# Nanobody substitutions against a DUF721 domain-containing protein

The target is a DUF721 domain-containing protein from a Saprospirales bacterium.

Target sequence: MFHKKYNDRKISEVLDEFIQKNKRIQIHHELKLIQDAWKSEMGDMINGYTSKFFIKHGKLEITLTSAPLRAELSMSKPKVIKLLNEKIGYHIIKEIVLR

Starting nanobody, numbered sequentially along its chain: QVQLVQSGGGLVQAGGSLRLSCAASVRLSDLMFRGWYRQAPGKQRELVADIFFSGAAEYADSGKGRFTISRDNAKNTVYLQMNRLKPEDTAVYYCHANRSFSGSDEAWGQGTQVTVSS

Here is the predicted structure of the unmutated complex.
């Protein structure tokens, strides 16, 4: 008899319900996670050229103030996606657009 | 581990020129990024110049028009030509390189002093 046993819900199920109900909060939370991962993983040089982040439907748009950096980083997009998602711990980023 | 060995610093009169060199232990084509930073006493380290794989360069405003970054792929060496030096250019100059886009793969040279007297 388990009358005092609480329903054991996975944290991912609770998070999904929160996300579904609060899309504006989800977007802000996702951006915070992405910005923190970028700052910690990309080094001083790349961070020095980075100005803005935007995400919608897993499409991360990053504004870089250096055209040659944009070109070189474009050749590494899949590796950047993997690095950031692994640091975040969730599959938030599906593609990257460098602007 | 990428090793960066610097040379070419020293004392110079204002208006003079110096060329800094940075030899890498790997081919420059194995590096994603390579460039120069500097640090004056009591200040944070700041960008001077980057040269990208394509050969394109970016410069900090403080040296734009006076400094030129270049490379010699055969010698695995990056150069910083500094012209019309000012006392404000006095700092320790550091070569910087990275094999990837990850901060954990960054490598730094040992530093070389540049002193510009008036």

All structures and binding effects described here are predicted by computation, and none has been measured in a laboratory.

## Step 1: S54G

Replacing Ser54 in the binder's CDR2 with glycine gives a variant predicted to bind far more weakly than the starting design. Ser54 hydrogen bonds to target Glu72 through its backbone, whereas the variant cannot be placed reliably on the target. Glycine has the backbone atoms for that bond, so the trouble may be added loop flexibility.

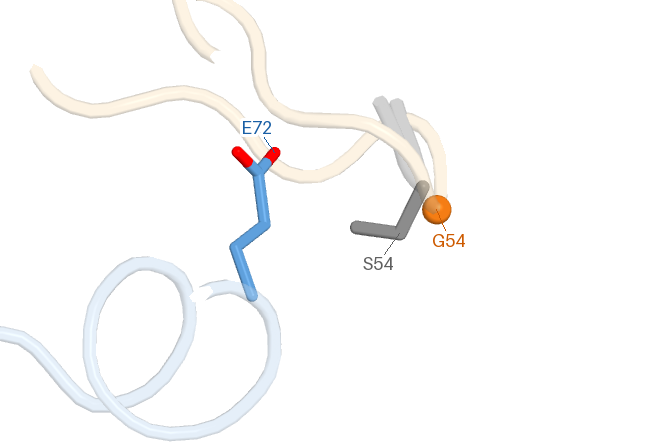
S54G beside target Glu72, with the old side chain in gray, the new one in orange and target residues in blue. Throughout, dashed lines are the polar contacts of just the one model drawn; the text counts only contacts that most of the models share.

## Step 2: S54N

With asparagine at the same position, the nanobody is again predicted to bind much more weakly than the starting design. No dependable complex emerges, so the backbone bond to target Glu72 cannot be followed. Both a smaller and a larger residue fare badly, which suggests that serine's size and hydroxyl suit this stretch of CDR2.

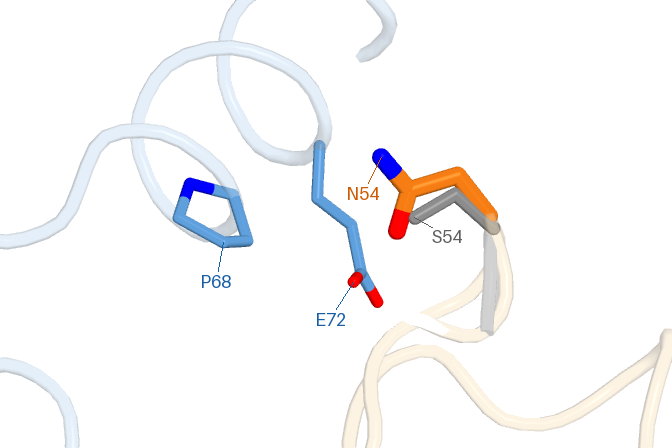
S54N with target Pro68 and Glu72.

## Step 3: F101A

Trimming CDR3 residue Phe101 to alanine is predicted to weaken binding greatly. In the starting design, the ring lies against target Met42, Leu73, Ser76, Lys79, Val80 and Leu83, a largely hydrophobic patch. The variant has no trustworthy binding mode, probably because a methyl group covers so little of that surface.

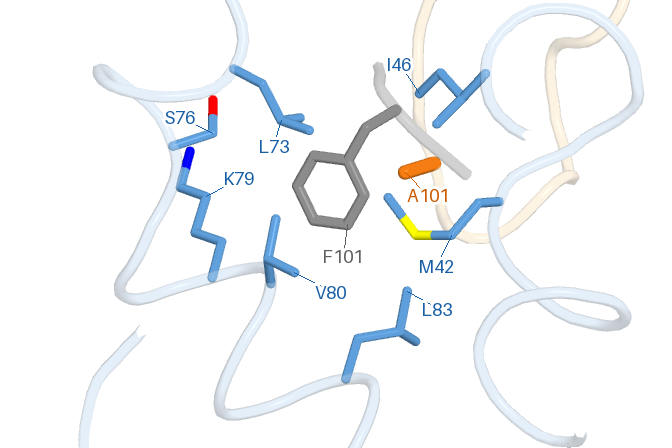
F101A laid onto the earlier design's pose, among target residues including Met42, Leu73, Val80 and Leu83.

## Step 4: F52K

A lysine in place of CDR2 residue Phe52 is predicted to make binding far weaker, so the starting design stays. Phe52 rests against target Pro68, Leu69 and Glu72, while the variant's position on the target is uncertain. Lysine could in principle pair with Glu72, but a flexible, charged chain seems a poor replacement for a flat ring against proline and leucine.

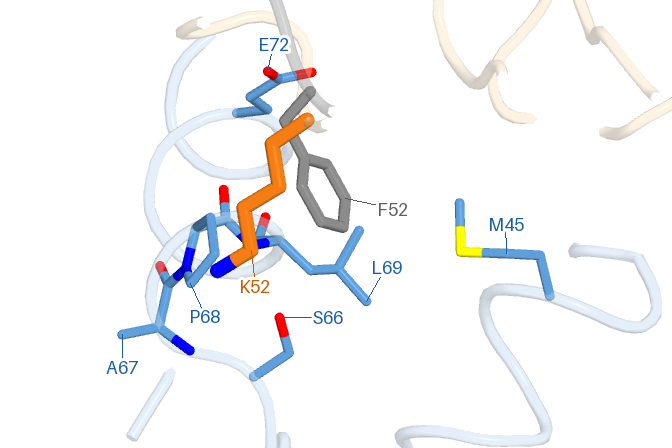
F52K superimposed on the earlier design's pose, near target Pro68, Leu69 and Glu72.

## Step 5: G103S

Changing Gly103 in CDR3 to serine leaves predicted binding about the same, and the substitution is not kept. Serine preserves glycine's backbone-to-backbone hydrogen bond with target Glu41. It also leans against that residue and adds hydrogen bonds to the backbone of target Ser40 and Glu41. These may do little more than replace bonds to water.

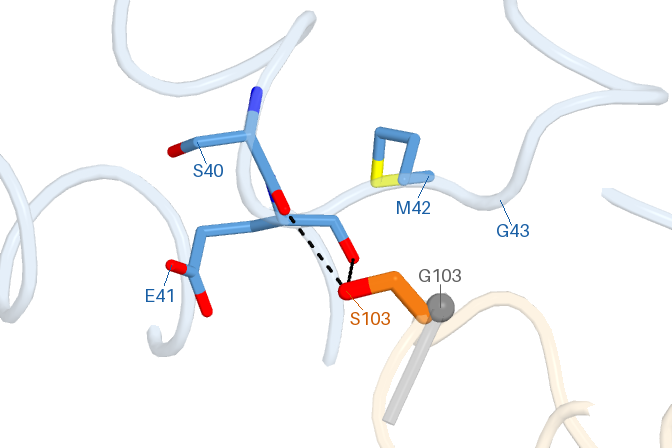
G103S with target Ser40, Glu41, Met42 and Gly43.

## Step 6: G103K

With lysine at position 103, the nanobody is predicted to bind more tightly, and this becomes the best design so far. The backbone bond to target Glu41 remains, and the new side chain forms a salt bridge with target Asp44. Elsewhere, binder Phe101 gains a backbone-to-backbone hydrogen bond with target Gly43, while binder Glu58 loses contact with target Pro68. The charge pair, which neither glycine nor serine can offer, is a likely source of the gain.

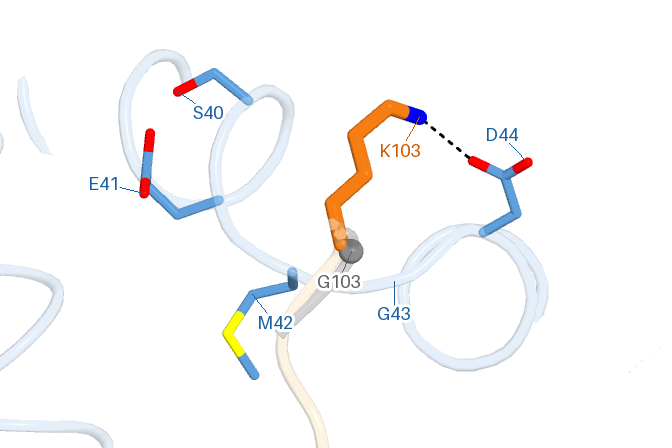
G103K alongside the target segment from Ser40 to Asp44.

## Step 7: Y59D

Aspartate in place of CDR2 residue Tyr59 yields a variant predicted to bind far more weakly than the G103K design. Tyr59 has no consistent contact with the target, yet the variant lacks a reliable docking position. The contacts do not explain this result; the tyrosine may support the nanobody's own structure.

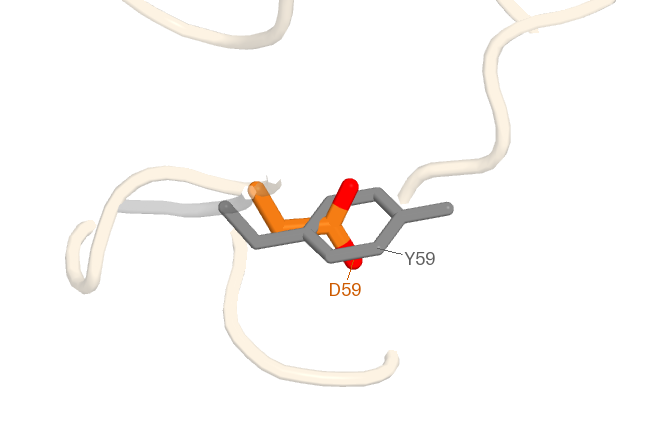
Y59D, with no target residue close enough to be drawn.

## Step 8: F101A

Alanine at position 101, now combined with Lys103, is predicted to bind more weakly than the best design so far. The backbone bond to target Gly43 survives, and binder Lys103 gains contact with that glycine, but all of the ring's contacts with the hydrophobic patch vanish. The penalty is milder than in step 3, perhaps because Lys103 helps hold CDR3 in place.

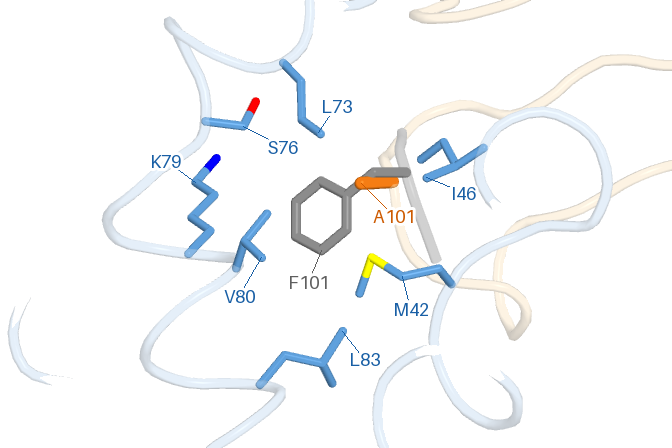
F101A facing target Met42, Leu73, Ser76, Lys79, Val80 and Leu83.

## Step 9: F52S

Predicted binding falls steeply when binder Phe52 becomes serine. In the best design so far, the ring touches target Met45 as well as Pro68, Leu69 and Glu72. With serine there is no well-defined complex, presumably because a short polar side chain leaves this mostly nonpolar surface uncovered.

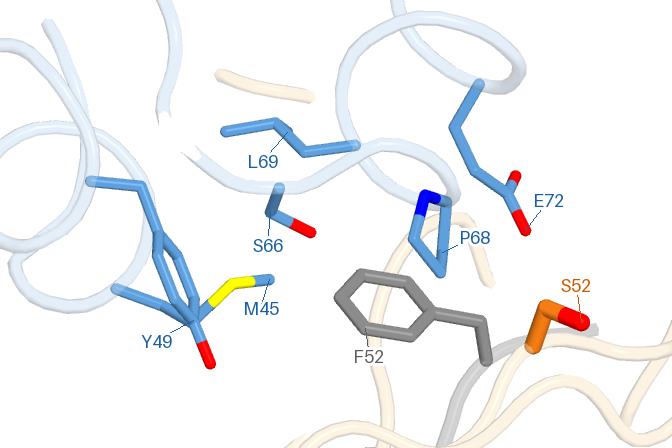
F52S with nearby target residues including Met45, Pro68, Leu69 and Glu72.

## Step 10: F52K

Lysine at position 52, this time in the G103K design, again gives a nanobody predicted to bind far more weakly. The ring that met target Met45, Pro68, Leu69 and Glu72 is gone, and no credible arrangement takes its place. Lys103 apparently cannot cushion this substitution as it may have cushioned F101A.

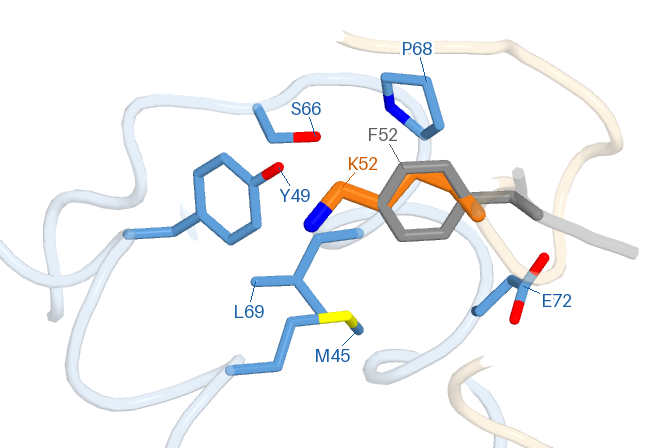
F52K overlaid on the earlier design's pose, with target Met45, Pro68, Leu69 and Glu72.

## Step 11: F101Y

The variant with tyrosine for Phe101 is predicted to bind more weakly than the best design so far. Its ring still reaches target Met42, Leu73, Ser76, Val80 and Leu83, but the contact with Lys79 and the backbone bond to Gly43 are lost. The added hydroxyl may sit awkwardly in this hydrophobic site and shift the residue.

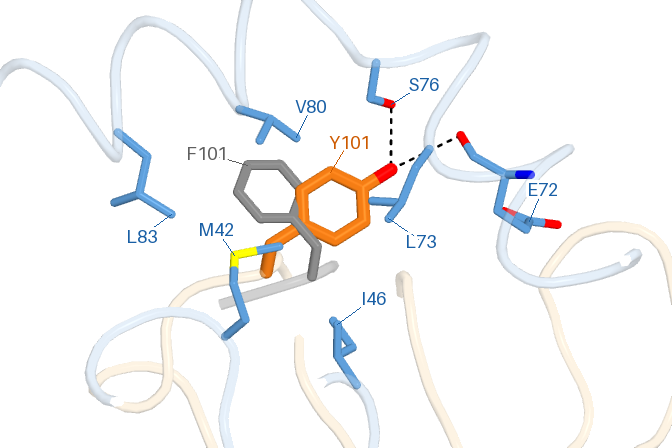
F101Y among target Met42, Leu73, Ser76, Val80 and Leu83.

## Step 12: S102G

Turning CDR3 residue Ser102 into glycine is predicted to weaken binding severely. Serine only grazes target Glu41, Met42, Gly43 and Leu83, but without it the complex cannot be modelled with confidence. Such light contacts hardly account for the loss. Glycine may loosen the backbone that positions the binder's neighboring Phe101 and Lys103.

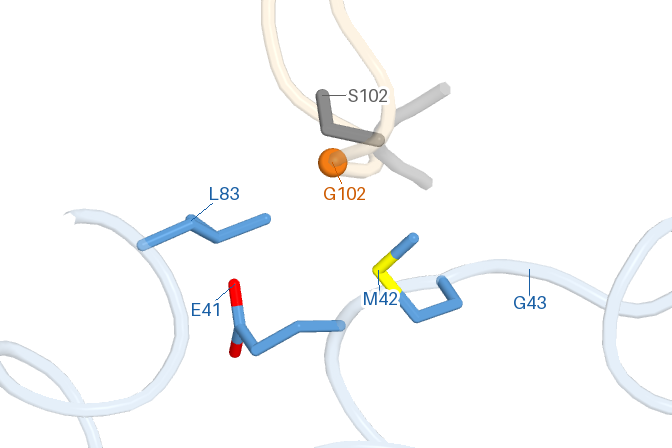
S102G with target Glu41, Met42, Gly43 and Leu83.

## Step 13: F52V

With valine replacing Phe52, the nanobody is predicted to bind much more weakly than the best design so far. The ring's fit against target Met45, Pro68, Leu69 and Glu72 gives way to an uncertain placement. Valine is nonpolar, so together with the lysine and serine results this suggests that the site needs the ring's reach and shape as well as its hydrophobicity.

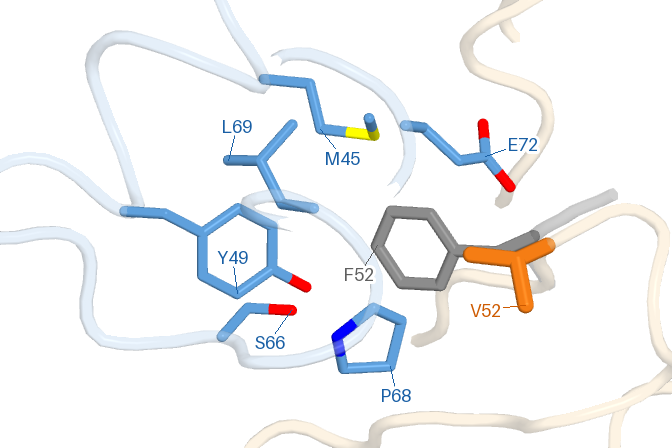
F52V laid onto the earlier design's pose, beside target Met45, Pro68, Leu69 and Glu72.

## Step 14: F53Y

Exchanging CDR2 residue Phe53 for tyrosine makes no clear difference to predicted binding, and phenylalanine is retained. Both residues hydrogen bond to target Glu72 through the backbone. That contact does not involve the ring, which probably explains why an extra hydroxyl is tolerated.

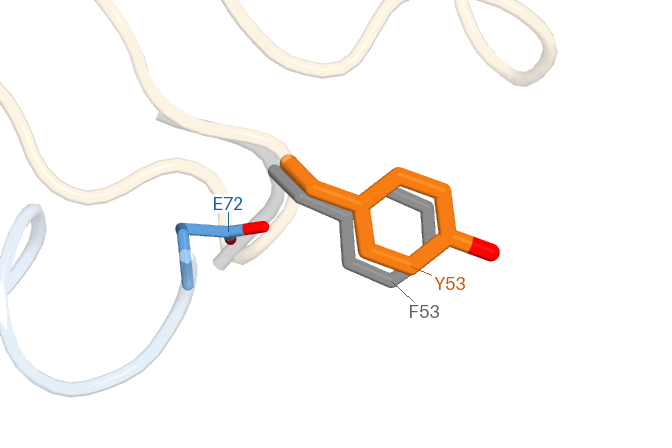
F53Y next to target Glu72.

## Step 15: K103Y

Tyrosine in place of Lys103 produces a variant predicted to bind far more weakly. Lysine supplies the salt bridge to target Asp44 and a backbone bond to Glu41, whereas the variant has no dependable orientation. Losing the charge is unlikely to be the whole reason, since glycine and serine both allow a complex without it. A bulky, rigid ring may also fit poorly here.

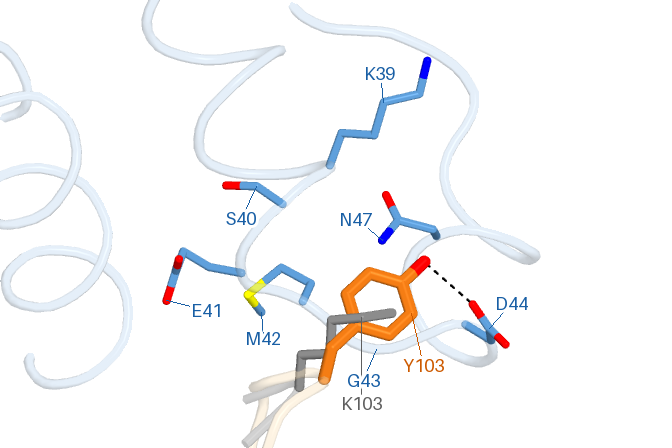
K103Y with target Lys39 through Asp44, and Asn47.

## Step 16: F101N

Asparagine at position 101 is predicted to bind much more weakly than the phenylalanine of the best design so far. Phe101 covers the hydrophobic patch and bonds to the backbone of target Gly43; the variant cannot be docked convincingly. Asparagine fares worse than alanine did in the same design, suggesting that burying a polar amide adds to the cost of removing the ring.

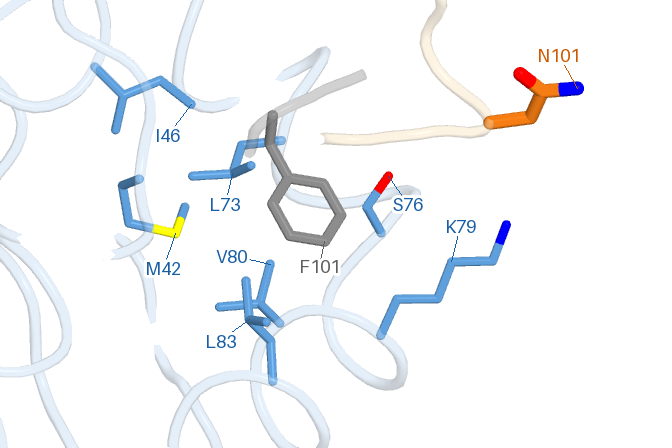
F101N superimposed on the earlier design's pose, near target Met42, Leu73, Val80 and Leu83.

## Step 17: M32R

When arginine replaces Met32 in CDR1, the nanobody is predicted to bind more tightly, and M32R joins G103K in the best design so far. Methionine brushes target Glu72 and Ser76, and arginine makes only slight contact with Glu72. Binder Asp50 also settles against target Tyr49. Attraction between arginine and the acidic Glu72 is a plausible reason, although the contacts at this step are too light to establish it.

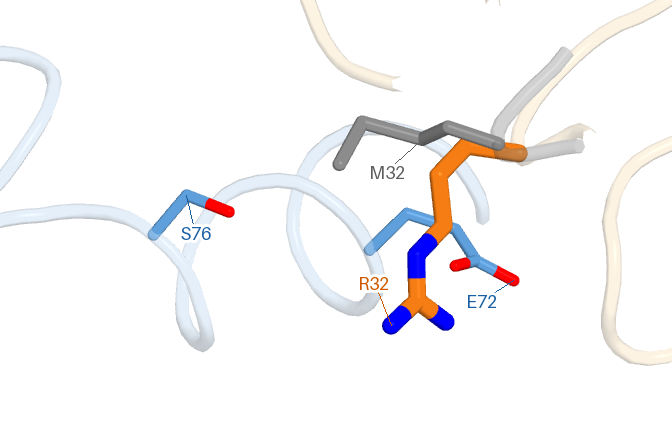
M32R with target Glu72 and Ser76.

## Step 18: S104K

Lysine in place of CDR3 residue Ser104 is predicted to tighten binding further, and it is carried forward with M32R and G103K. Neither serine nor lysine makes lasting contact with the target. Elsewhere, binder Arg32 gains hydrogen bonds to target Ser76 and the backbone of Glu72, binder Phe52 loses contact with target Met45, and binder Ser54 loses its backbone bond to Glu72. The benefit may be indirect, through a shift in the loops or added positive charge facing an acidic part of the target.

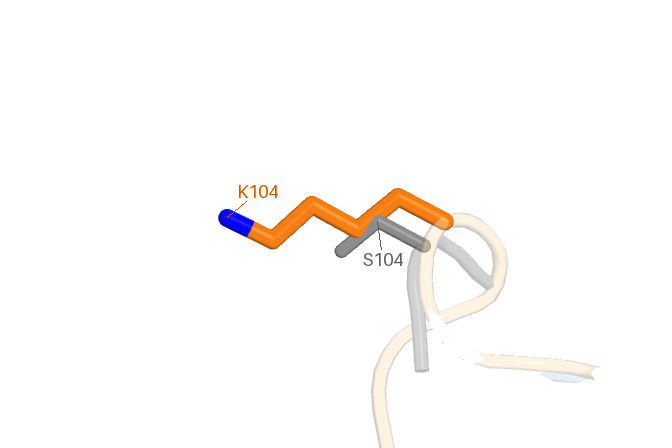
S104K, with no target residue near enough to be shown.

## Step 19: E58L

Changing CDR2 residue Glu58 to leucine gives a variant predicted to bind far more weakly, and glutamate stays. Glu58 lies against target Tyr49, Ser66 and Pro68 and hydrogen bonds to Ser66, while leucine keeps only the Tyr49 contact. Target Met45 also regains contact with binder Phe52 and loses it with binder His96. Leucine's side chain cannot accept a hydrogen bond, so losing the link to Ser66 probably contributes to the drop.

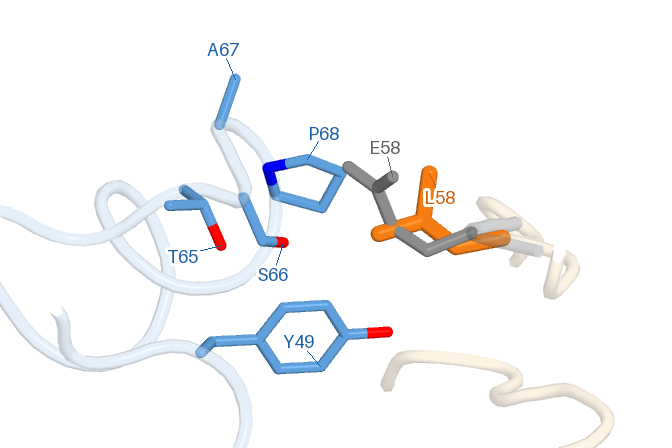
E58L with target Tyr49 and the segment from Thr65 to Pro68.

## The final design

The best design overall comes from step 18 and carries M32R, G103K and S104K. It is predicted to bind far more tightly than the starting nanobody, and its interface is modelled with moderate confidence.

Final sequence: QVQLVQSGGGLVQAGGSLRLSCAASVRLSDLRFRGWYRQAPGKQRELVADIFFSGAAEYADSGKGRFTISRDNAKNTVYLQMNRLKPEDTAVYYCHANRSFSKKDEAWGQGTQVTVSS

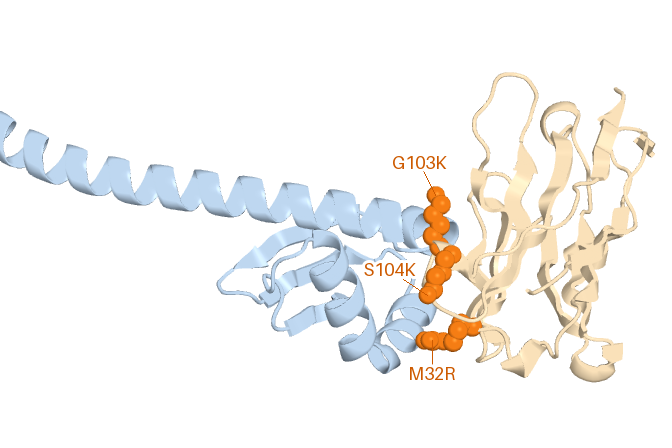
The whole final complex, with the target in pale blue, the binder in pale orange and the side chains that differ from the start as orange spheres.

## What this target wants from a binder

The predictions favor phenylalanine at binder positions 101 and 52. Phe101 covers the target patch around Met42, Leu73, Val80 and Leu83, where even tyrosine does less well, and Phe52 sits on target Pro68 and Leu69. Binder Phe33, Leu47, Asp50 and His96 together contact the surface around target Met45, Ile46 and Tyr49, although no substitution tests them.

Around this core, the predictions favor specific polar partners: Lys103 for target Asp44, Glu58 for target Ser66, and Arg32 for target Ser76 and Glu72, with which it forms a salt bridge in the final model. Lys104 helps without a steady contact. Every retained substitution adds positive charge, but placement matters, since lysine at position 52 is strongly disfavored.

The changes to avoid, according to the predictions, are smaller or more polar residues at 52 and 101, tyrosine at 103 and leucine at 58. Residues with little side-chain contact also deserve care: glycine at 54 or 102, asparagine at 54 and aspartate at 59 are each predicted to weaken binding greatly, possibly by disturbing the loops that present the contacting residues.